Designing an antibody Fv against a Serratia Lar family protein

The site on this Lar family restriction alleviation protein from Serratia poses a mixed chemical problem: a strand offers backbone hydrogen bonds, hydrophobic side chains lie beside charged ones, and an adjoining loop combines small residues with a tyrosine.

Target sequence: MATELRPCRVCRRNDELLIIKTAAYVTVFCDRCGSSLSNTGIKPATKEEAIAAWNKLTRDEPREDA

Starting antibody: VH: QVQLQESGPGLVKPSETLSLTCTVSGGLILNFLFSWGWIRQPPGKGLEWIGSIDDDGGANYNPSLKSRVTISVDTSKNQFSLKMNSMTAADTAVYYCARENNLIESVRKGRFTFFIEYWGQGTLVTVSS VL: QSALTQPPSVSGAPGQRVAISCTGSSANIGGGYGAHWYQQLPRTAPKLLIYGNDDRPSGVPDRFSGSQSGTSASLVITGLQPEDEADYFCQSYDNSLNAAVFGTGTKVTVL

Backbone model:
């Protein structure tokens, strides 16, 4: 079941999100700020997995150390 | 500006393995926007996509060739390579390496599609005894 | 594996209009993957001519244009020039094969 991408966890916008399918993996990239799923080391094989992993990151907003 | 140059032998004996290398200059292989592909063209005939490798070393192959093709990447040399086993006369072709624009789907901008922006000049491989 | 279908050849006199069809399926052109076009001059590598159905890279003359309707795409050359004599290939992505697919190729002859 397809799920809509949640806003970028860094810039909080959803208007510049790209889903990119390479030869063997799928990633999500925010063209506005340069944040990507692949930069976290997560490289799922399918679009559905990439959307789920991206949305999980925005739900579990990363802690910033001060 | 990205440039691609094929290298390898121009003559291969039947049943032997083809090995080609593509050297990339003016850009880095480690980039998730692109995958790196091999395409061939028998003399006087059409184009056939062989396969691609991504920045992470994952490969995708034409199903009709998959059983005898291996594509690999060496990011330290900014090169990627093609190995094709069990060559026959039917495999005589010009072999091109290429930078492929990965399939992109934009949430707001519409879709960018898979296409090949940069091609190498090609190298003829003849399979003959 | 499937190829996209193109006429083997088309011809026209200088200044005329020629059109090249590219017929695919719902798995490729008709599935939202569109068509891209390459010009191949004799004994040279293919060169990107049109991408995303109708976009021209920098340096491609505006007499080249592309379109898509349903499962088919078209390349149109207006004001045909002698240097346009070449082979033309369409290309798409086929979702069922997870693979790039090329058209069968069209030779354009300038009379």

All structures and outcomes here are computed, so verdicts describe predicted interface quality, untested by experiment. The prefixes H: and L: mark the antibody's heavy and light chains, and target residues have none. Numbering is sequential along each chain.

At the start, CDR-H3 runs along the target strand from Leu17 to Lys21, CDR-H2 meets the loop from Thr22 to Tyr25, and CDR-H1 covers Ile20 and Phe29. L:Asn98 hydrogen-bonds to Lys21.

1. Q: What comes of mutating H:aspartate 56 to isoleucine, H:glutamate 105 to phenylalanine and H:arginine 108 to alanine? A: The candidate is a better predicted binder and becomes the current lead. Salt bridges to Lys43 and Lys47 disappear and contact with Asp15 fades, but H:Ile56 adds packing on Ala24, as H:Phe105 does on Ile19. Nonpolar contact may outweigh exposed charge pairs here, though the three effects are not separated.

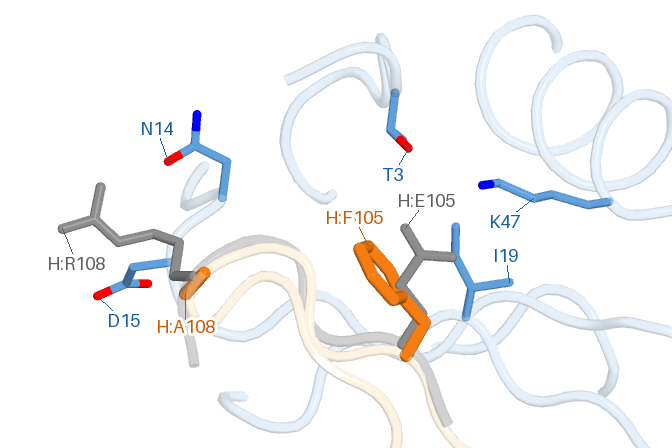
H:glutamate 105 to phenylalanine and H:arginine 108 to alanine, with old side chains gray, new ones orange, and target residues including Asp15, Ile19 and Lys47 blue. Only one of the repeated predictions is pictured each time, with dashes for its possible hydrogen bonds; only those that persist from model to model count as bonds in the text.

2. Q: How does H:phenylalanine 112 to tryptophan fare in CDR-H3? A: It gives a better predicted binder and is carried forward. The phenylalanine makes no consistent target contact, whereas the larger indole reaches Lys47, plausibly lying against the lysine's hydrocarbon stem.

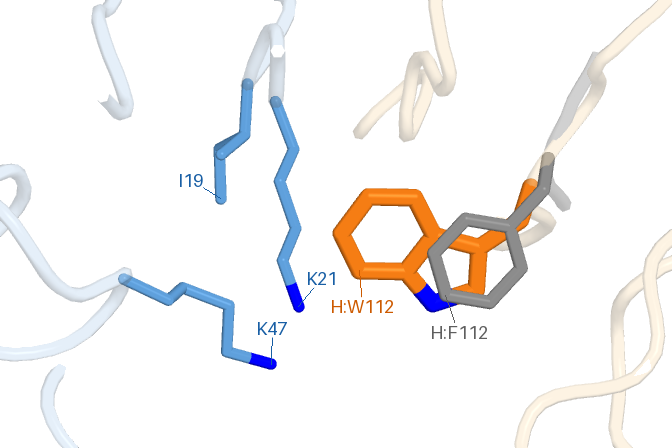
H:phenylalanine 112 to tryptophan, near Ile19, Lys21 and Lys47.

3. Q: What about H:glycine 58 to proline, H:phenylalanine 105 to histidine and H:serine 106 to proline? A: This is a far poorer predicted binder than the current lead. It cannot be placed reliably on the target, so its contacts are unknown. Proline restricts the backbone and might distort either loop, including the stretch bonded to Ile19.

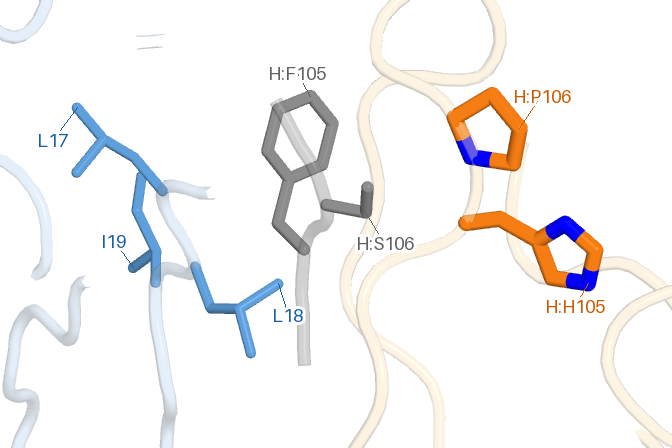
H:phenylalanine 105 to histidine and H:serine 106 to proline, overlaid on the earlier pose near Leu17, Leu18 and Ile19.

4. Q: What does H:isoleucine 104 to serine do? A: The result is a comparable predicted binder, and isoleucine stays. Serine gives up packing on Leu18 and Ile20, while H:Val107 gains Leu5 and H:Ala108 gains Asp15, which may compensate.

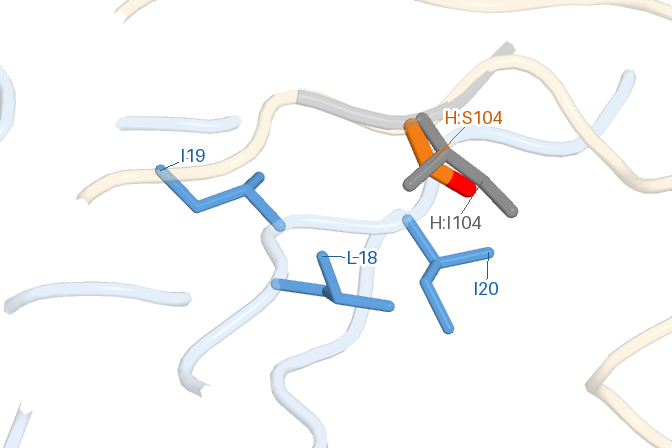
H:isoleucine 104 to serine, beside Leu18, Ile19 and Ile20.

5. Q: What follows from returning H:phenylalanine 105 to glutamate? A: A poorer predicted binder results. Glutamate keeps the backbone bond and packing with Ile19 and restores the Lys47 salt bridge, but H:Trp112 loses that lysine. The charge pair seems worth less than the aromatic arrangement it replaces.

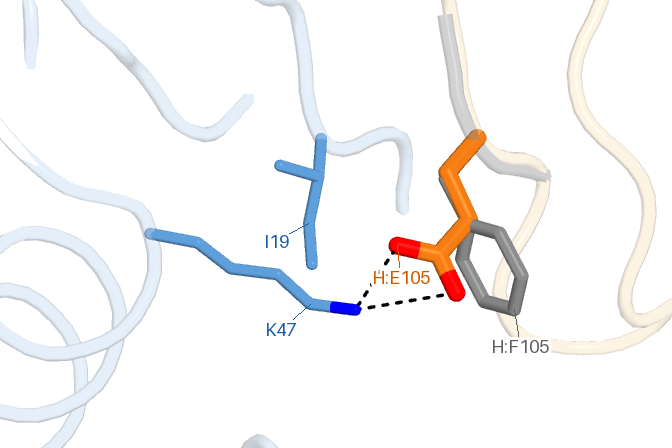
H:phenylalanine 105 to glutamate, with Ile19 and Lys47.

6. Q: How does H:leucine 33 to phenylalanine fare in CDR-H1? A: This candidate is a better predicted binder and takes over as the current lead. Leucine only grazes Ile20, while phenylalanine rests against both Ile20 and Phe29, apparently covering this hydrophobic patch more fully.

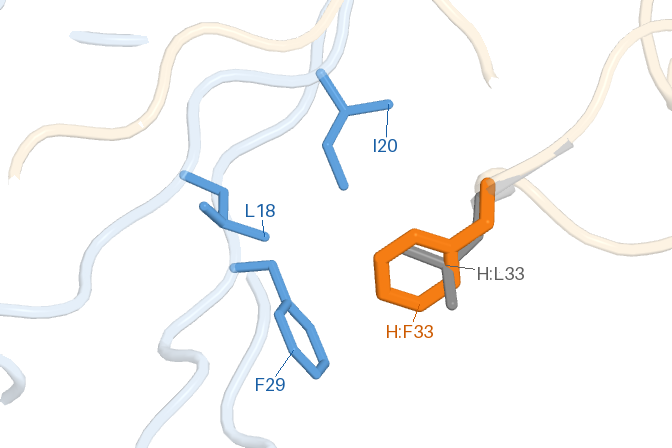
H:leucine 33 to phenylalanine, near Leu18, Ile20 and Phe29.

7. Q: What happens with H:glycine 58 to serine, H:leucine 103 to aspartate and H:phenylalanine 105 to glutamate? A: Together they make a much poorer predicted binder. Despite packing on Ala24 and a Lys47 salt bridge, the mutated CDR-H3 residues stop packing on Lys21, Ala2 and Ile19. H:Val107 and H:Trp112 also lose packing, suggesting that the surviving backbone bonds need nonpolar support.

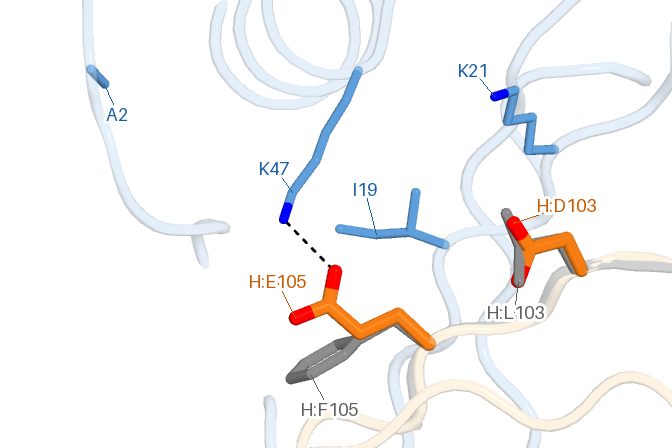
H:leucine 103 to aspartate and H:phenylalanine 105 to glutamate, with Ala2, Ile19, Lys21 and Lys47.

8. Q: What about H:glycine 58 to arginine, H:asparagine 102 to arginine and H:leucine 103 to tyrosine? A: The candidate is a far poorer predicted binder. No dependable binding geometry emerges. Larger side chains may crowd the former contacts at Lys21 and Thr22, but no single mutation can be blamed.

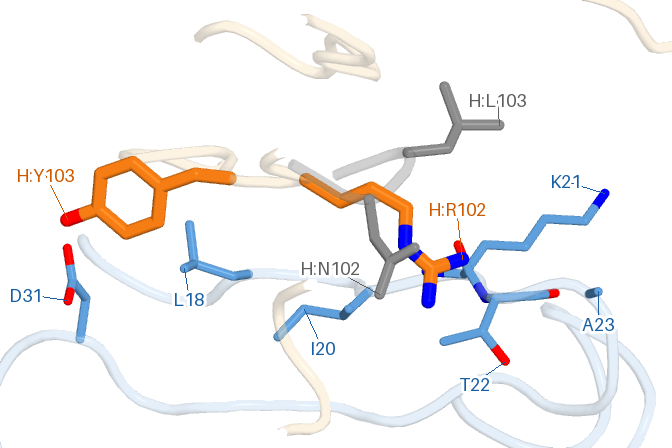
H:asparagine 102 to arginine and H:leucine 103 to tyrosine, overlaid on the earlier pose near Ile20, Lys21 and Thr22.

9. Q: What does H:aspartate 54 to glutamate do in CDR-H2? A: It yields a much poorer predicted binder. Aspartate hydrogen-bonds to Thr22 and the backbones of Ala23 and Ala24. Glutamate keeps only the Ala23 bond, and H:Phe32 loses some packing. With charge unchanged, the extra length is the likely problem.

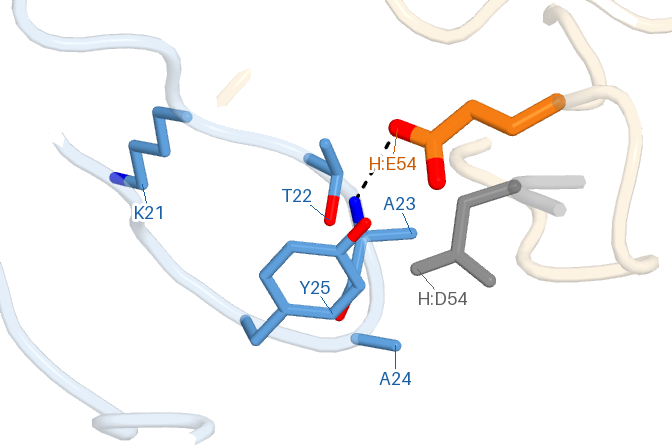
H:aspartate 54 to glutamate, beside target residues Lys21 through Tyr25.

10. Q: How does H:leucine 103 to aspartate fare alone? A: It is a poorer predicted binder than the current lead. The backbone bond to Lys21 survives, but packing on it is lost, and a new contact between H:Trp112 and Ile19 does not appear to compensate. A neighbouring lysine does not guarantee a salt bridge.

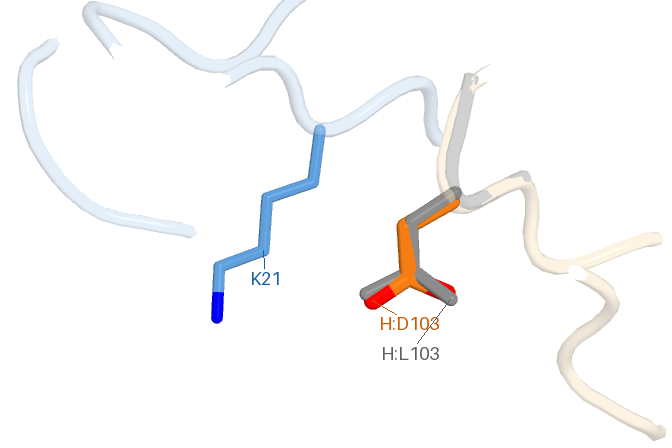
H:leucine 103 to aspartate, beside Lys21.

11. Q: What comes of H:asparagine 60 to isoleucine in CDR-H2? A: Predicted binding is about the same, so the current lead stands. Both side chains rest on Ala23, and the added hydrophobicity finds no new partner.

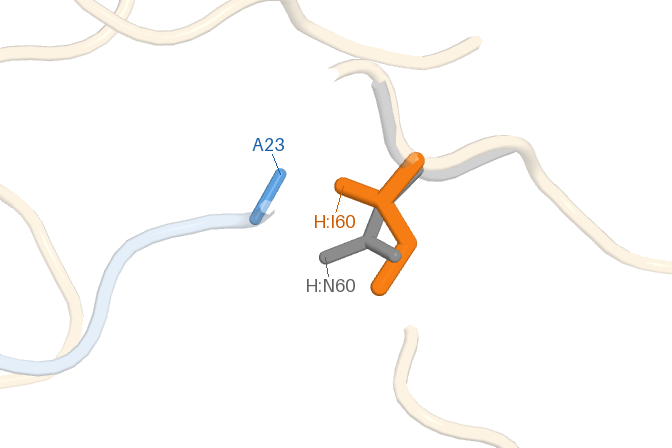
H:asparagine 60 to isoleucine, beside Ala23.

12. Q: And H:asparagine 60 to tyrosine? A: This too is a comparable predicted binder and is not kept. The ring simply takes over the Ala23 contact, suggesting a tolerant position.

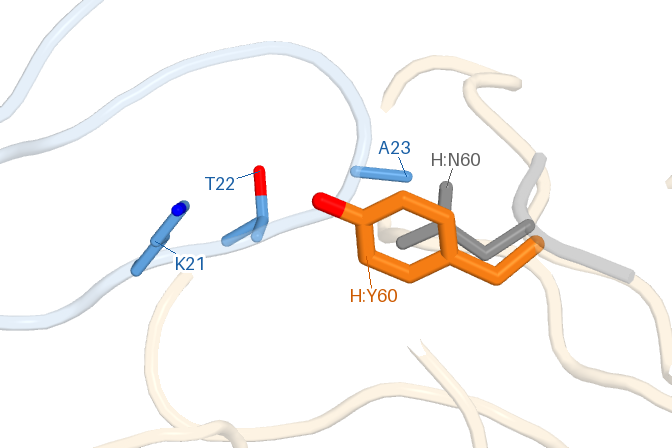
H:asparagine 60 to tyrosine, near Lys21, Thr22 and Ala23.

13. Q: What happens with H:phenylalanine 105 to valine? A: A far poorer predicted binder results. Valine retains the backbone bond and packing with Ile19 but misses Ala2, which phenylalanine reaches in the current lead. Although neighbours gain contacts with Leu5 and Ile19, hydrophobicity without the ring's size and shape seems insufficient.

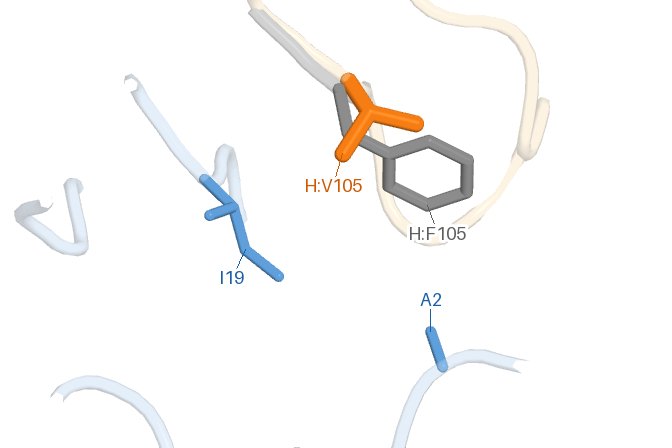
H:phenylalanine 105 to valine, with Ala2 and Ile19.

14. Q: How does H:phenylalanine 32 to asparagine fare in CDR-H1? A: It makes a similar predicted binder, and phenylalanine stays. Broad packing across Ile20, Tyr25, Thr27, Phe29, Ser36 and Ser38 shrinks to Tyr25. A new hydrogen bond to Ser38 and contact between H:Phe33 and Leu18 may offset the loss.

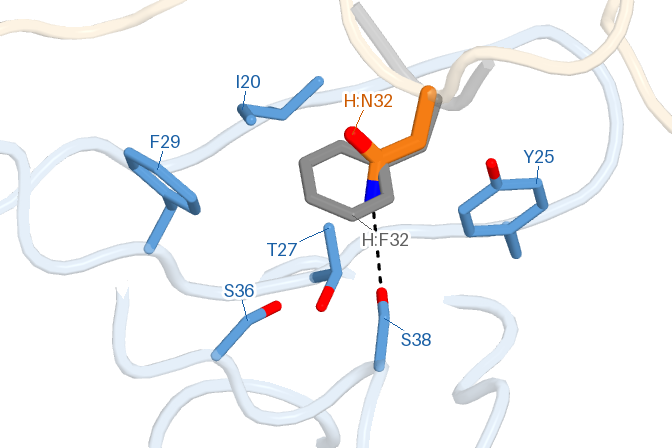
H:phenylalanine 32 to asparagine, near Ile20, Tyr25, Phe29 and Ser38.

15. Q: What about H:phenylalanine 32 to histidine, H:phenylalanine 33 to tyrosine and H:glycine 58 to tyrosine? A: The combination is a much poorer predicted binder. H:His32 loses some packing but hydrogen-bonds to Ser38, H:Tyr33 adds Leu18 and a hydrogen bond to Asp31, and H:Tyr58 lies against Ala23 and Ala24. These contacts do not explain the decline.

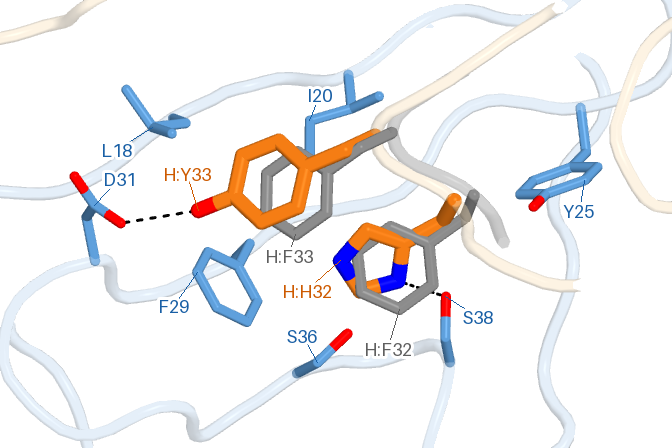
H:phenylalanine 32 to histidine and H:phenylalanine 33 to tyrosine, near Ile20, Phe29, Asp31 and Ser38.

16. Q: What does H:isoleucine 104 to tryptophan do? A: It produces a far poorer predicted binder. Tryptophan keeps Ile20 but loses Leu18. Since serine gives up packing on both with little effect, excess bulk is a likelier cause than the lost contact.

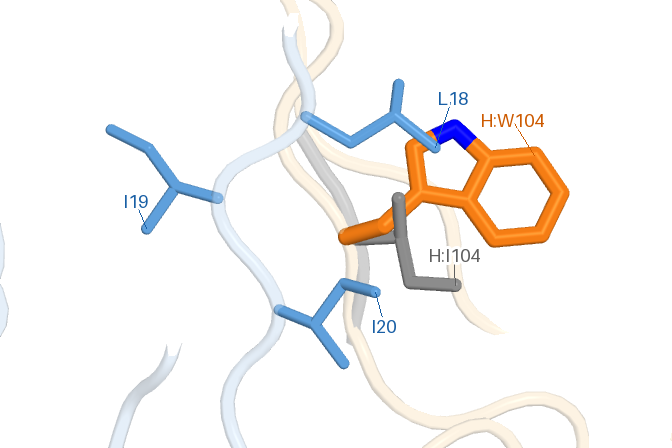
H:isoleucine 104 to tryptophan, beside Leu18, Ile19 and Ile20.

17. Q: What follows from H:aspartate 54 to leucine, H:alanine 59 to aspartate and H:leucine 103 to methionine? A: This candidate is a much poorer predicted binder. Its position on the target is too uncertain to assign contacts. Leucine cannot make aspartate's side-chain hydrogen bonds to the target loop, a plausible cause, though the other mutations may contribute.

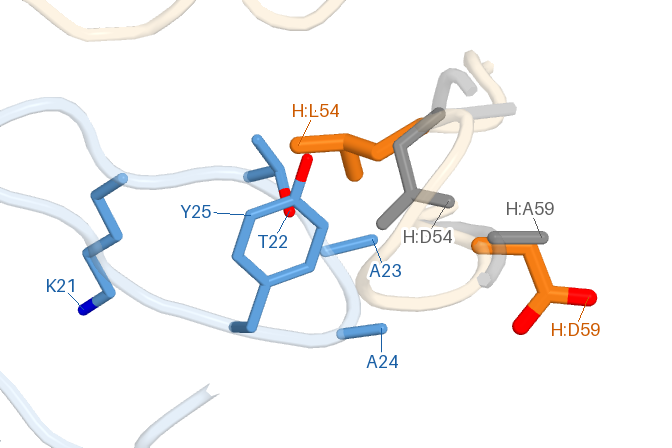
H:aspartate 54 to leucine and H:alanine 59 to aspartate, overlaid on the earlier pose beside Lys21 through Tyr25.

The best design overall is candidate 6, a far better predicted binder than the start, with a confidently modelled interface. It carries forward H:Phe33, H:Ile56, H:Phe105, H:Ala108 and H:Trp112.

Final antibody: VH: QVQLQESGPGLVKPSETLSLTCTVSGGLILNFFFSWGWIRQPPGKGLEWIGSIDDIGGANYNPSLKSRVTISVDTSKNQFSLKMNSMTAADTAVYYCARENNLIFSVAKGRWTFFIEYWGQGTLVTVSS VL: QSALTQPPSVSGAPGQRVAISCTGSSANIGGGYGAHWYQQLPRTAPKLLIYGNDDRPSGVPDRFSGSQSGTSASLVITGLQPEDEADYFCQSYDNSLNAAVFGTGTKVTVL

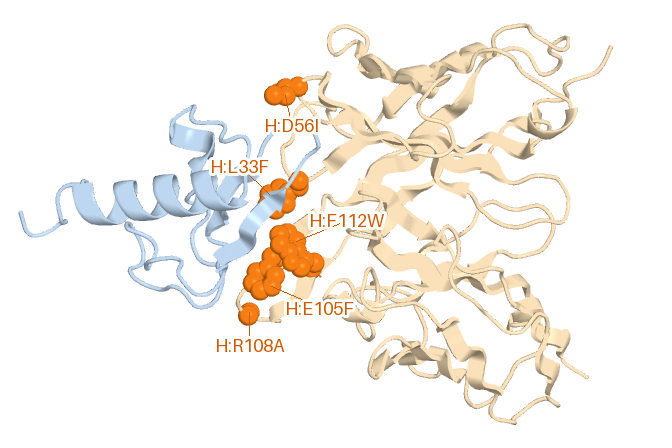
The final complex, with the target pale blue, the binder pale orange and side chains changed from the start as orange spheres.

The predictions favor a CDR-H3 that pairs its backbone with the target through H:Leu103, H:Phe105, H:Val107 and H:Ala108, supported by nonpolar packing: leucine at H:103 against Lys21, phenylalanine at H:105 against Ala2 and Ile19, and tryptophan at H:112 against Lys47. They also favor phenylalanine at H:33 over Ile20 and Phe29, and a short, hydrogen-bonding aspartate at H:54. H:Ile56 and H:Ala108 belong to the favored design, but their individual value is untested.

H:60 tolerates varied side chains, H:32 accepts asparagine and H:104 accepts serine. The predictions argue against acidic residues at H:103 or H:105, even with lysines nearby, and against shrinking H:105 to valine, lengthening H:54 or putting a bulky ring at H:104.